# An antibody Fv against a RovC-like DNA-binding domain

A tyrosine on a target helix, offering both an aromatic face and a polar hydroxyl, was the most distinctive residue of this site. The surrounding surface mixed leucines and methionines with aspartates and arginines. The target was the T6SS transcription factor RovC-like DNA binding domain-containing protein from Alphaproteobacteria.

Target sequence: MGQKTSSFLDEPPISQSLTSYDREHMALYLRLLDSARDGAAWQEAVQVIFGLDPSHDPQRCRHVHDTHLARARWMTEQGYRELTRPPH

Starting Fv: VH: EVQLVESGAEVKKPGSSVKVSCKASGDTFSNFAISWVRQAPGQGLEWMGGIIPVFDAANYAQKFQGRVTITADESTSTAYMELSSLRSEDTAVYYCARISFIIGGGQLVMLPMDVWGQGTTVTVSS VL: QSALTQPASVSGSLGQSVTISCTGSSSDVRGNTSFSWYQQHPGKAPNLMIYDDERPSGVSNRFSGSKSGNTASLTISGLQAEDEADYYCSSVVGLLRYVFGGGTKLTVL

Co-folded model of the target and the binder:
């Protein structure tokens, strides 16, 4: 599941709270965390997860990878709590 | 403490679909994942797929990709597994199971299946 | 082909110990892979017995787990009649992705 390339920004919007972008890309964040845990190279991850060619514009590809992975890690440290809090 | 209660037995014809429910009690549904495992008569356990409801993220075994859909309704603490295009070899007991996970420090770690439903018998015959 | 290989059956006498092995293929088993063991009596749902070398609350200390490389082992000491069951190993092979071994029937003589 989550195998199709979805529309994405070069970097996630930054916020102290989960954004609509985060909620729409949660599966992508989980795939990045899984890839990093497996020790996969960023080039492989960006190609498999984002559908980008890391040999074409590698600075952009690395930036897309690193910013999304950083946001995914933030989600595990802080953001997930909004998903488990009572709505009030 | 946590219990998983599955829907009742089903008798289905080839080519139809079945949807099994799994209701959780005793803990918040958003604190764990639900896995689906089936077992044909006299056979072993076969993992089908699962869902992490809080992330709305599902994953499926390659064998079932395209025939299985797993969903969850957080408001009723219920997960669902739907298997389509049924064949006689889909006759099995279908279990749901809880998977707790550890989240933090940049990681999400999946644990084993520590609570199981009672199983739902699905029989596919003409 | 199963990613986890178990013997089809093992047997042991009352009071003895048995060990059930579970070997993963290198292509399907990631580094630092955790293994789990489930017991299933006829007509019942599986029950988690071991996660790596840890026992869930309520599981007898007669059950222990270990691993070396891609091989996990379940050891049952002081065999009792109620230990006669099917035993499955399982591994996490990705985020929310699991595989089971083919199962081992334990007979207590």
């Amino acid at each position: 599941m989550g195998q199709k390339t979805s529309s994405f920004l070069d970097e996630p919007p930054i916020s102290q709270s989960l954004t609509s972008y985060d909620r729409e890309h949660m599966a992508l964040y989980l795939r990045l965390l899984d890839s990093a845990r497996d020790g996969a190279a960023w080039q492989e991850a960006v190609q498999v997860i984002f559908g980008l060619d890391p040999s074409h514009d590698p600075q952009r590809c690395r930036h897309v990878h690193d910013t999304h992975l950083a946001r995914a890690r933030w989600m595990t440290e802080q953001g997930y709590r909004e998903l488990t809090r009572p709505p009030h | 403490e946590v219990q998983l209660v599955e829907s009742g037995a089903e008798v289905k014809k080839p080519g139809s679909s079945v949807k099994v429910s799994c209701k959780a009690s005793g803990d918040t549904f958003s604190n764990f994942a639900i896995s689906w495992v089936r077992q044909a008569p006299g056979q072993g356990l076969e993992w089908m797929g699962g869902i992490i409801p809080v992330f709305d993220a599902a994953n499926y075994a390659q064998k079932f990709q395209g025939r299985v859909t797993i969903t969850a309704d957080e408001s009723t603490s219920t997960a669902y597994m739907e298997l389509s295009s049924l064949r006689s070899e889909d006759t099995a007991v279908y279990y749901c199971a809880r998977i707790s996970f550890i989240i933090g420090g940049g990681q999400l770690v999946m644990l084993p299946m520590d609570v199981w439903g009672q199983g739902t018998t699905v029989t596919v015959s003409s | 082909q199963s990613a986890l290989t178990q013997p089809a059956s093992v047997s042991g006498s009352l009071g003895q110990s048995v060990t059930i092995s579970c070997t993963g293929s290198s292509s399907d088993v990631r580094g630092n892979t955790s293994f789990s063991w489930y017991q299933q009596h006829p007509g019942k749902a599986p029950n988690l017995m071991i996660y790596d070398d840890e026992r869930p609350s309520g599981v007898s200390n007669r059950f222990s787990g270990s691993k070396s490389g891609n091989t996990a082992s379940l050891t049952i000491s002081g065999l009792q009649a109620e230990d006669e069951a099917d035993y499955y190993c399982s591994s996490v092979v990705g985020l929310l992705r699991y595989v089971f071994g083919g199962g081992t029937k334990l007979t207590v003589l």

Binding was never measured, and every structure and outcome described here was computed. Binder residues carry H: for the heavy chain or L: for the light chain, while target residues have no prefix. Numbering runs sequentially along each chain. Each mutant was made from, and compared with, the best design so far, called the working design.

## H:G106L

Leucine replaced H:Gly106 in CDR-H3, whose backbone hydrogen-bonded to Arg73 and Thr76. Binding was expected to decrease sharply relative to the starting design. The mutant could not be placed reliably on the target, perhaps because the loop had no room for a side chain, and the change was dropped.

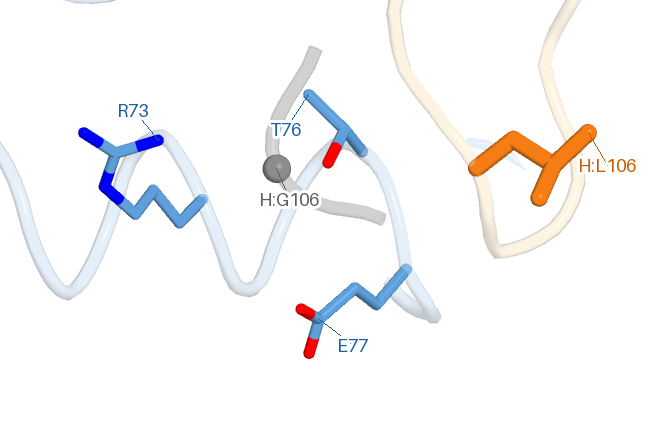
H:G106L overlaid on the working design's pose, with the old residue gray, the new one orange, and target residues Arg73, Thr76 and Glu77 blue. Throughout, dashed lines are the polar contacts of just the one model drawn; a bond that most other predictions lack is treated as absent in the text.

## H:G106E

The same glycine, bonded to Arg73 and Thr76, became glutamate. The prediction was strongly unfavorable. No dependable binding geometry emerged, which suggested that any attraction to Arg73 could not make up for the loss of glycine. The starting design stood.

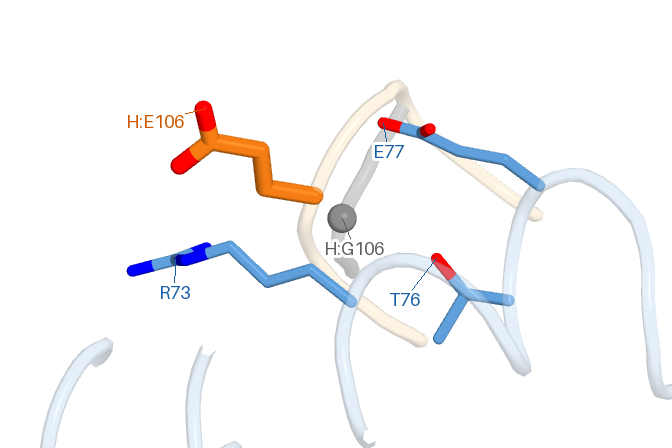
H:G106E overlaid on the working design's pose, beside Arg73, Thr76 and Glu77.

## H:Q107T

The neighboring H:Gln107, which only grazed Thr76, was shortened to threonine. After this change, predicted affinity was about the same. H:Thr107 made a backbone hydrogen bond to Thr76, while L:Arg30 lost its salt bridge to Asp34 and its packing against Asp38. Gain and loss may have canceled, and glutamine stayed.

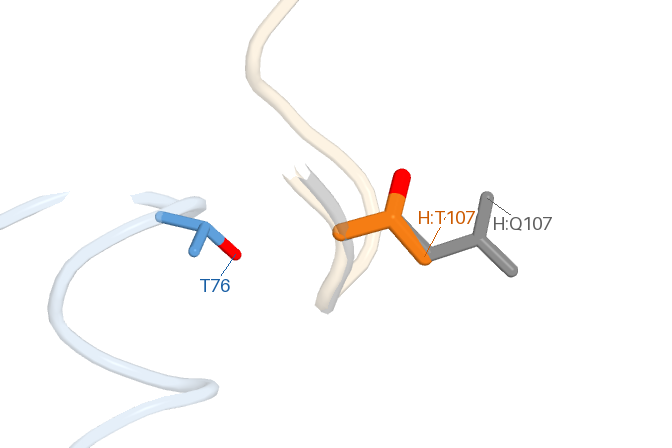
H:Q107T beside Thr76.

## H:S30H

Histidine replaced H:Ser30, a CDR-H1 residue in marginal contact with Thr84. In its presence, modelled binding appeared essentially unaffected. The histidine lay against Thr84 and Arg85 and hydrogen-bonded to the Arg85 backbone. Contacts with this terminal loop may have been worth little if it was mobile, and the change was not kept.

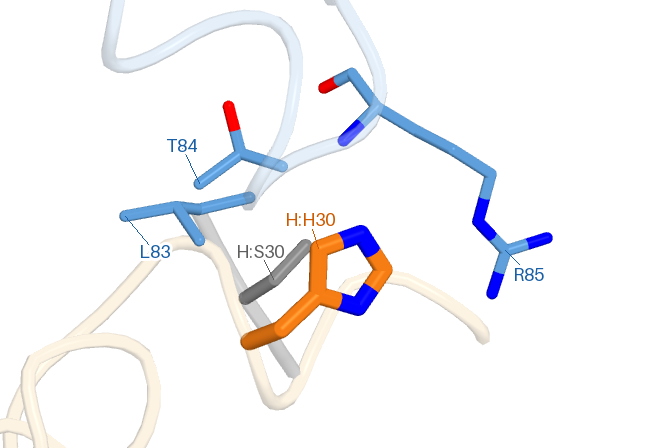
H:S30H with Leu83, Thr84 and Arg85.

## H:G106K

Lysine put a long, positively charged side chain on H:Gly106, the backbone partner of Arg73 and Thr76. In this binder, the change was predicted to reduce binding greatly. The complex had no well-defined arrangement. Since both charges had fared badly, crowding or backbone strain seemed likelier than electrostatics alone. Glycine remained.

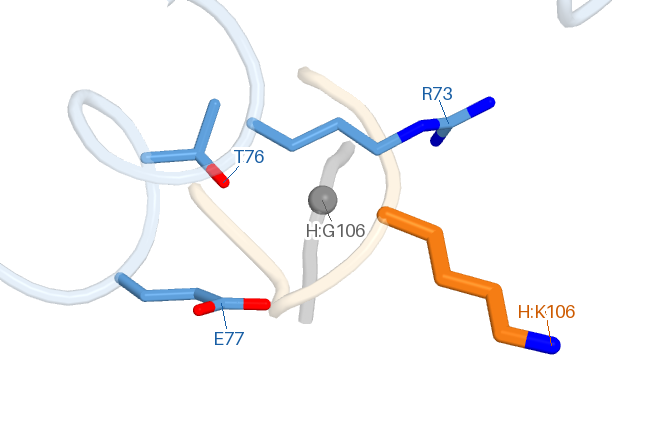
H:G106K overlaid on the working design's pose, near Arg73, Thr76 and Glu77.

## H:G106Y

Tyrosine brought an aromatic ring to the same position beside Arg73 and Thr76. The mutant was computed to bind far less tightly than the working design and was discarded. Its placement was again uncertain. Aliphatic, charged and aromatic replacements had behaved alike, pointing to a need for glycine's small size or unusual backbone angles.

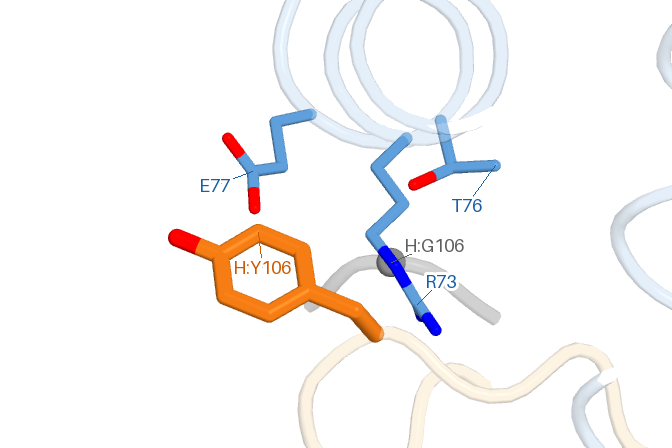
H:G106Y overlaid on the working design's pose, with Arg73, Thr76 and Glu77.

## L:G94K

In CDR-L3, lysine replaced L:Gly94, which scarcely reached Asp34. With this change, binding was expected to increase. L:Lys94 formed a salt bridge with Asp38, plausibly a good match for this acidic stretch of helix. The gain came despite the loss of the H:Gly106 bond to Arg73, the H:Val109 contact with Arg37 and the L:Arg30 salt bridge to Asp34. This mutant became the working design.

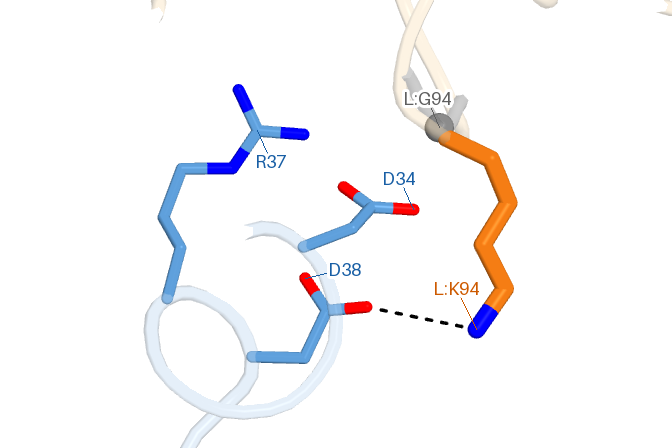
L:G94K with Asp34, Arg37 and Asp38.

## H:G106E alongside L:Lys94

Glutamate was tried again at H:Gly106, whose backbone now bonded only to Thr76. The computed effect was strongly unfavorable. Once more no reliable complex emerged, so the apparent need for glycine did not seem to depend on the Arg73 bond. The change was rejected.

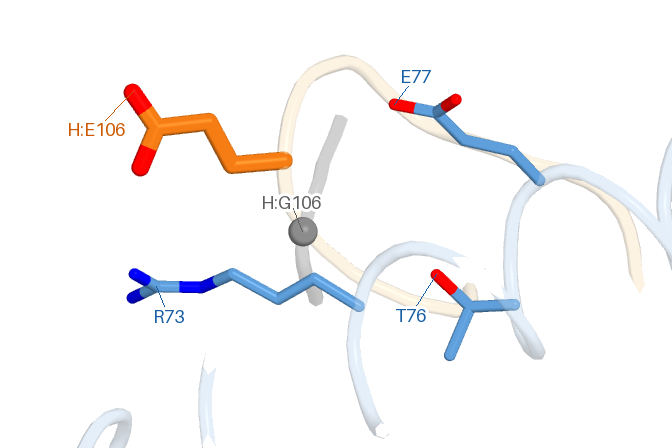
H:G106E near Arg73, Thr76 and Glu77.

## H:F55I

Isoleucine replaced H:Phe55 of CDR-H2, whose ring nestled among Met26, Leu30, Met75, Tyr80 and Leu83. Afterward, predicted affinity was much lower. Isoleucine still met Met26, Leu30 and Leu83 but fell short of Met75 and Tyr80. Elsewhere, L:Arg30 gained a salt bridge to Asp38 and L:Leu95 lost contact with Met1. The broad ring was probably needed to span this hydrophobic patch, and it was retained.

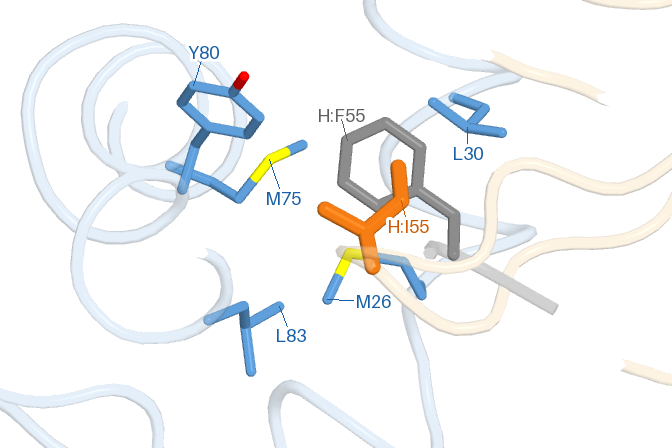
H:F55I among Met26, Leu30, Met75, Tyr80 and Leu83.

## H:V54W

The adjacent H:Val54, resting on Leu83, was enlarged to tryptophan. With tryptophan present, modelled binding appeared greatly diminished. The indole reached Tyr80 as well as Leu83, but the binder shifted, and H:Asn59 and L:Leu95 lost contact with Met1. The bulk may have been accommodated at the expense of the overall fit. Valine stayed.

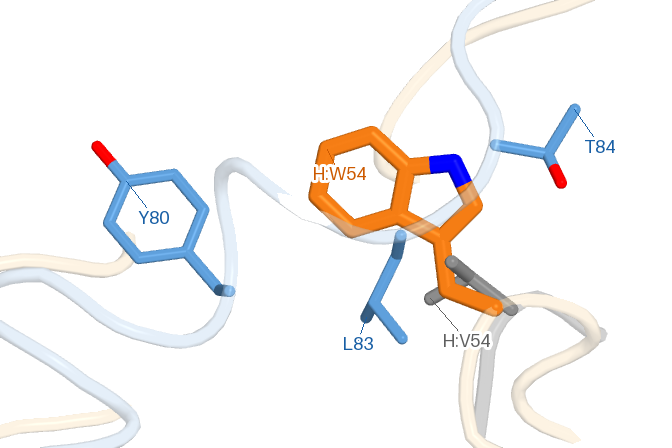
H:V54W with Tyr80, Leu83 and Thr84.

## H:I103L

H:Ile103 in CDR-H3, which lay against Thr76 and Tyr80, became its isomer leucine. This change was predicted to reduce binding and was set aside. Leucine touched the same residues, so the contacts did not explain the loss. Isoleucine's branching near the backbone may have shaped the loop better.

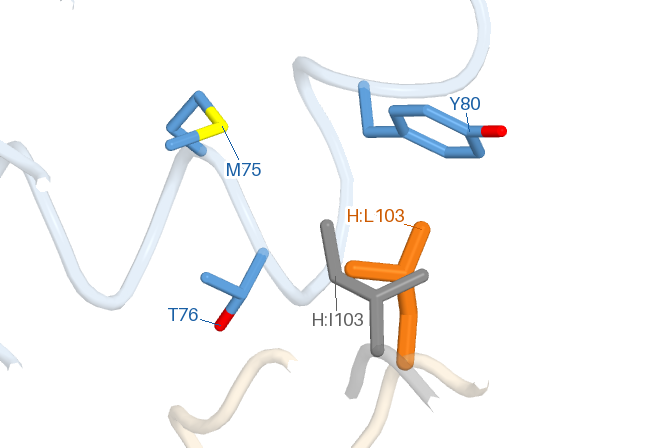
H:I103L with Met75, Thr76 and Tyr80.

## L:L95I

The reverse exchange was made at L:Leu95, which touched Met1, Leu30 and Asp34 and hydrogen-bonded to Asp34 through its backbone. The mutant was computed to bind more tightly than the working design. Isoleucine preserved everything except the Met1 contact, leaving no new interaction to explain the gain. A subtler improvement in fit was possible. The change was carried forward with L:G94K.

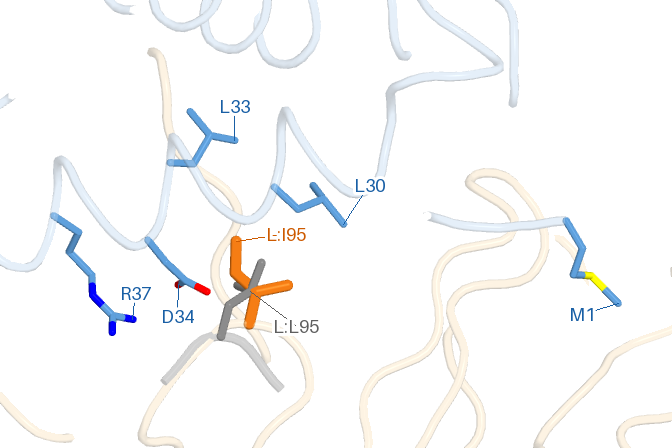
L:L95I with Met1, Leu30, Leu33, Asp34 and Arg37.

## H:V109D

Aspartate replaced H:Val109 in CDR-H3, which by now had no persistent contact with the target. Binding was expected to stay roughly level with the working design. H:Asp109 formed a salt bridge to Arg37, but the cost of stripping water from the charges may have offset it. The change was not adopted.

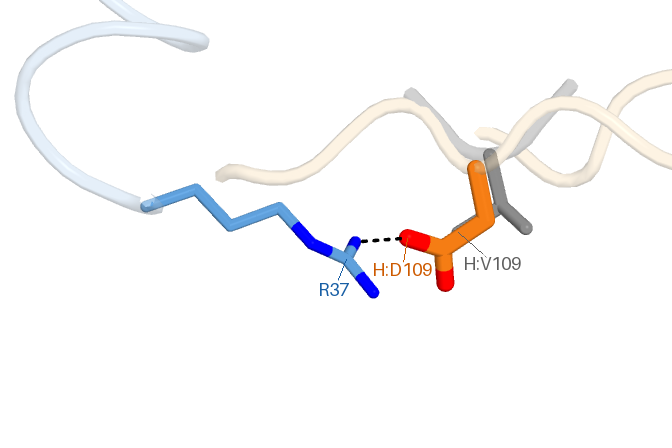
H:V109D beside Arg37.

## H:F101V

H:Phe101, a CDR-H3 residue leaning on Tyr80, was cut down to valine. The prediction was unfavorable. Valine made no lasting contact with the target, probably because it was too short to reach the tyrosine ring. Phenylalanine was kept.

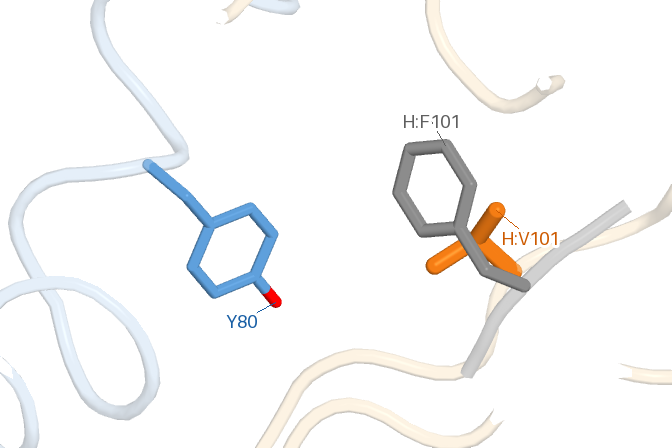
H:F101V beside Tyr80.

## L:R30Y

Tyrosine replaced L:Arg30 of CDR-L1, which at this stage simply rested against Asp38. After the change, predicted affinity was much the same. Tyrosine made the equivalent contact, suggesting that a positive charge was dispensable here with L:Lys94 already paired to Asp38. The working design was unchanged.

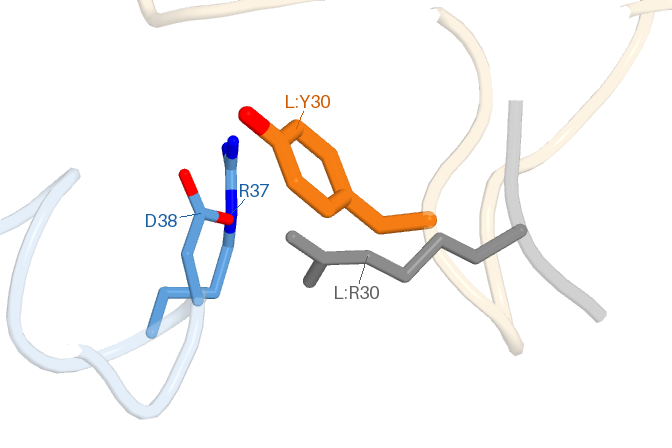
L:R30Y with Arg37 and Asp38.

## H:G104T

H:Gly104 in CDR-H3, which lightly brushed Thr76, became threonine. In the presence of this change, modelled binding appeared diminished. Threonine found no stable partner on the target, and its branched side chain may have restricted the loop's shape. Glycine was retained.

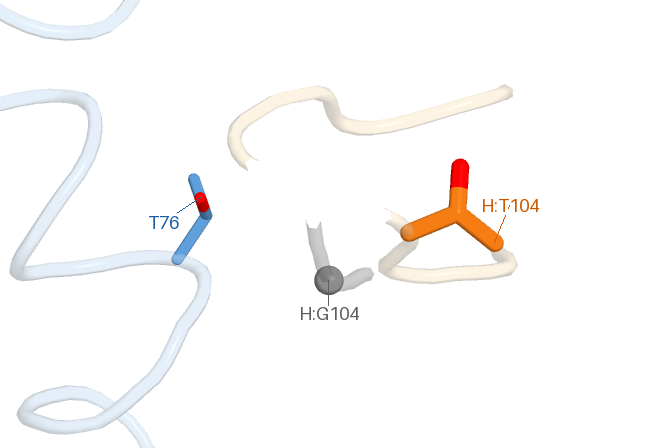
H:G104T near Thr76.

## H:D56L

Leucine replaced H:Asp56 of CDR-H2, which had only a glancing contact with Met1. In this binder, the change was not predicted to alter binding appreciably. Leucine did not engage the target consistently, although H:Val54 gained contact with Tyr80. The position probably lay at the margin of the interface, and aspartate stayed.

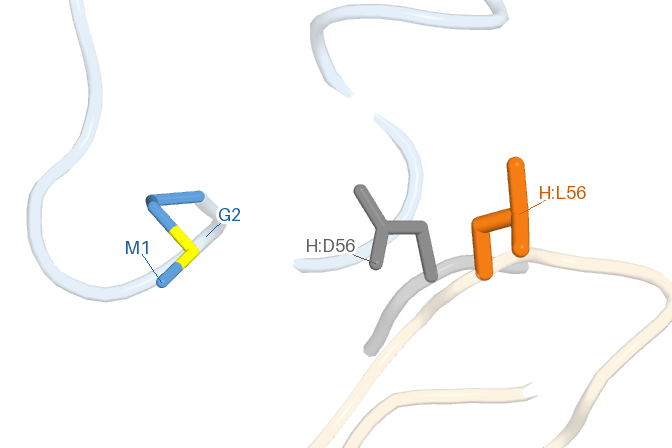
H:D56L with Met1 and Gly2.

## H:A57V

H:Ala57 in CDR-H2, just within reach of Leu30, was enlarged to valine. The resulting complex was computed to be tighter than that of the working design. Valine settled against Met26, Ala27 and Leu30, and its added methyl groups probably extended the hydrophobic surface covered by H:Phe55. The change was kept.

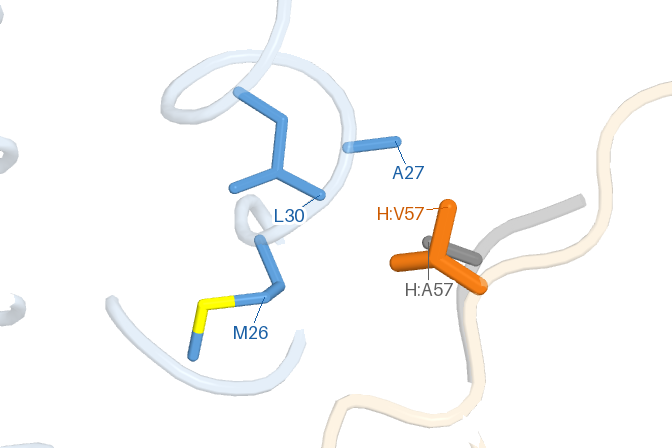
H:A57V with Met26, Ala27 and Leu30.

## L:G94K, L:L95I and H:A57V together

The best design overall combined these three changes. Its predicted binding was far better than that of the starting Fv, and its interface was modelled with confidence.

Final Fv: VH: EVQLVESGAEVKKPGSSVKVSCKASGDTFSNFAISWVRQAPGQGLEWMGGIIPVFDVANYAQKFQGRVTITADESTSTAYMELSSLRSEDTAVYYCARISFIIGGGQLVMLPMDVWGQGTTVTVSS VL: QSALTQPASVSGSLGQSVTISCTGSSSDVRGNTSFSWYQQHPGKAPNLMIYDDERPSGVSNRFSGSKSGNTASLTISGLQAEDEADYYCSSVVKILRYVFGGGTKLTVL

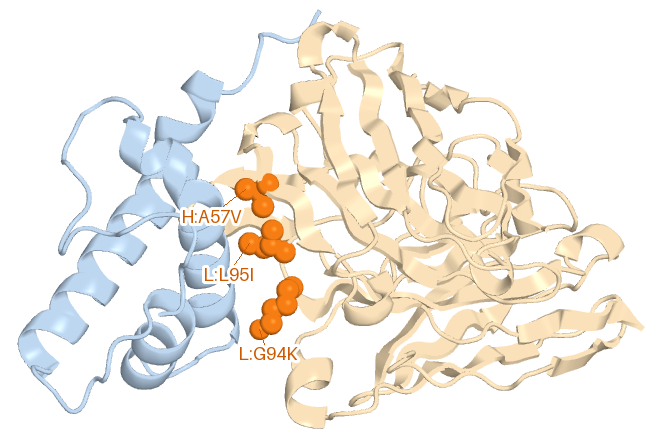
The whole final complex, with the target pale blue, the binder pale orange, and the side chains changed by L:G94K, L:L95I and H:A57V as orange spheres.

## What the target wanted from a binder

The predictions favored closely fitted hydrophobic side chains over Met26, Leu30, Met75, Tyr80 and Leu83. Aromatic H:Phe55 spanned this patch, flanked by compact H:Val54 and H:Val57, while H:Phe101 and H:Ile103 met Tyr80. At Asp34 and Asp38, the preference was for a positive charge at L:Lys94 and a branched hydrophobic residue at L:Ile95, whose backbone bonded to Asp34. Near Thr76, the models favored glycine at H:Gly104 and especially H:Gly106, with the loop backbone supplying the hydrogen bonds.

The predictions argued against adding side chains to those glycines, shrinking either phenylalanine, or putting tryptophan in place of H:Val54. Leucine and isoleucine were not interchangeable, and isoleucine was preferred at both positions where they were compared. New contacts with Arg37 or the loop at Thr84 and Arg85 brought no clear predicted benefit, so an added interaction was not in itself evidence of a better design.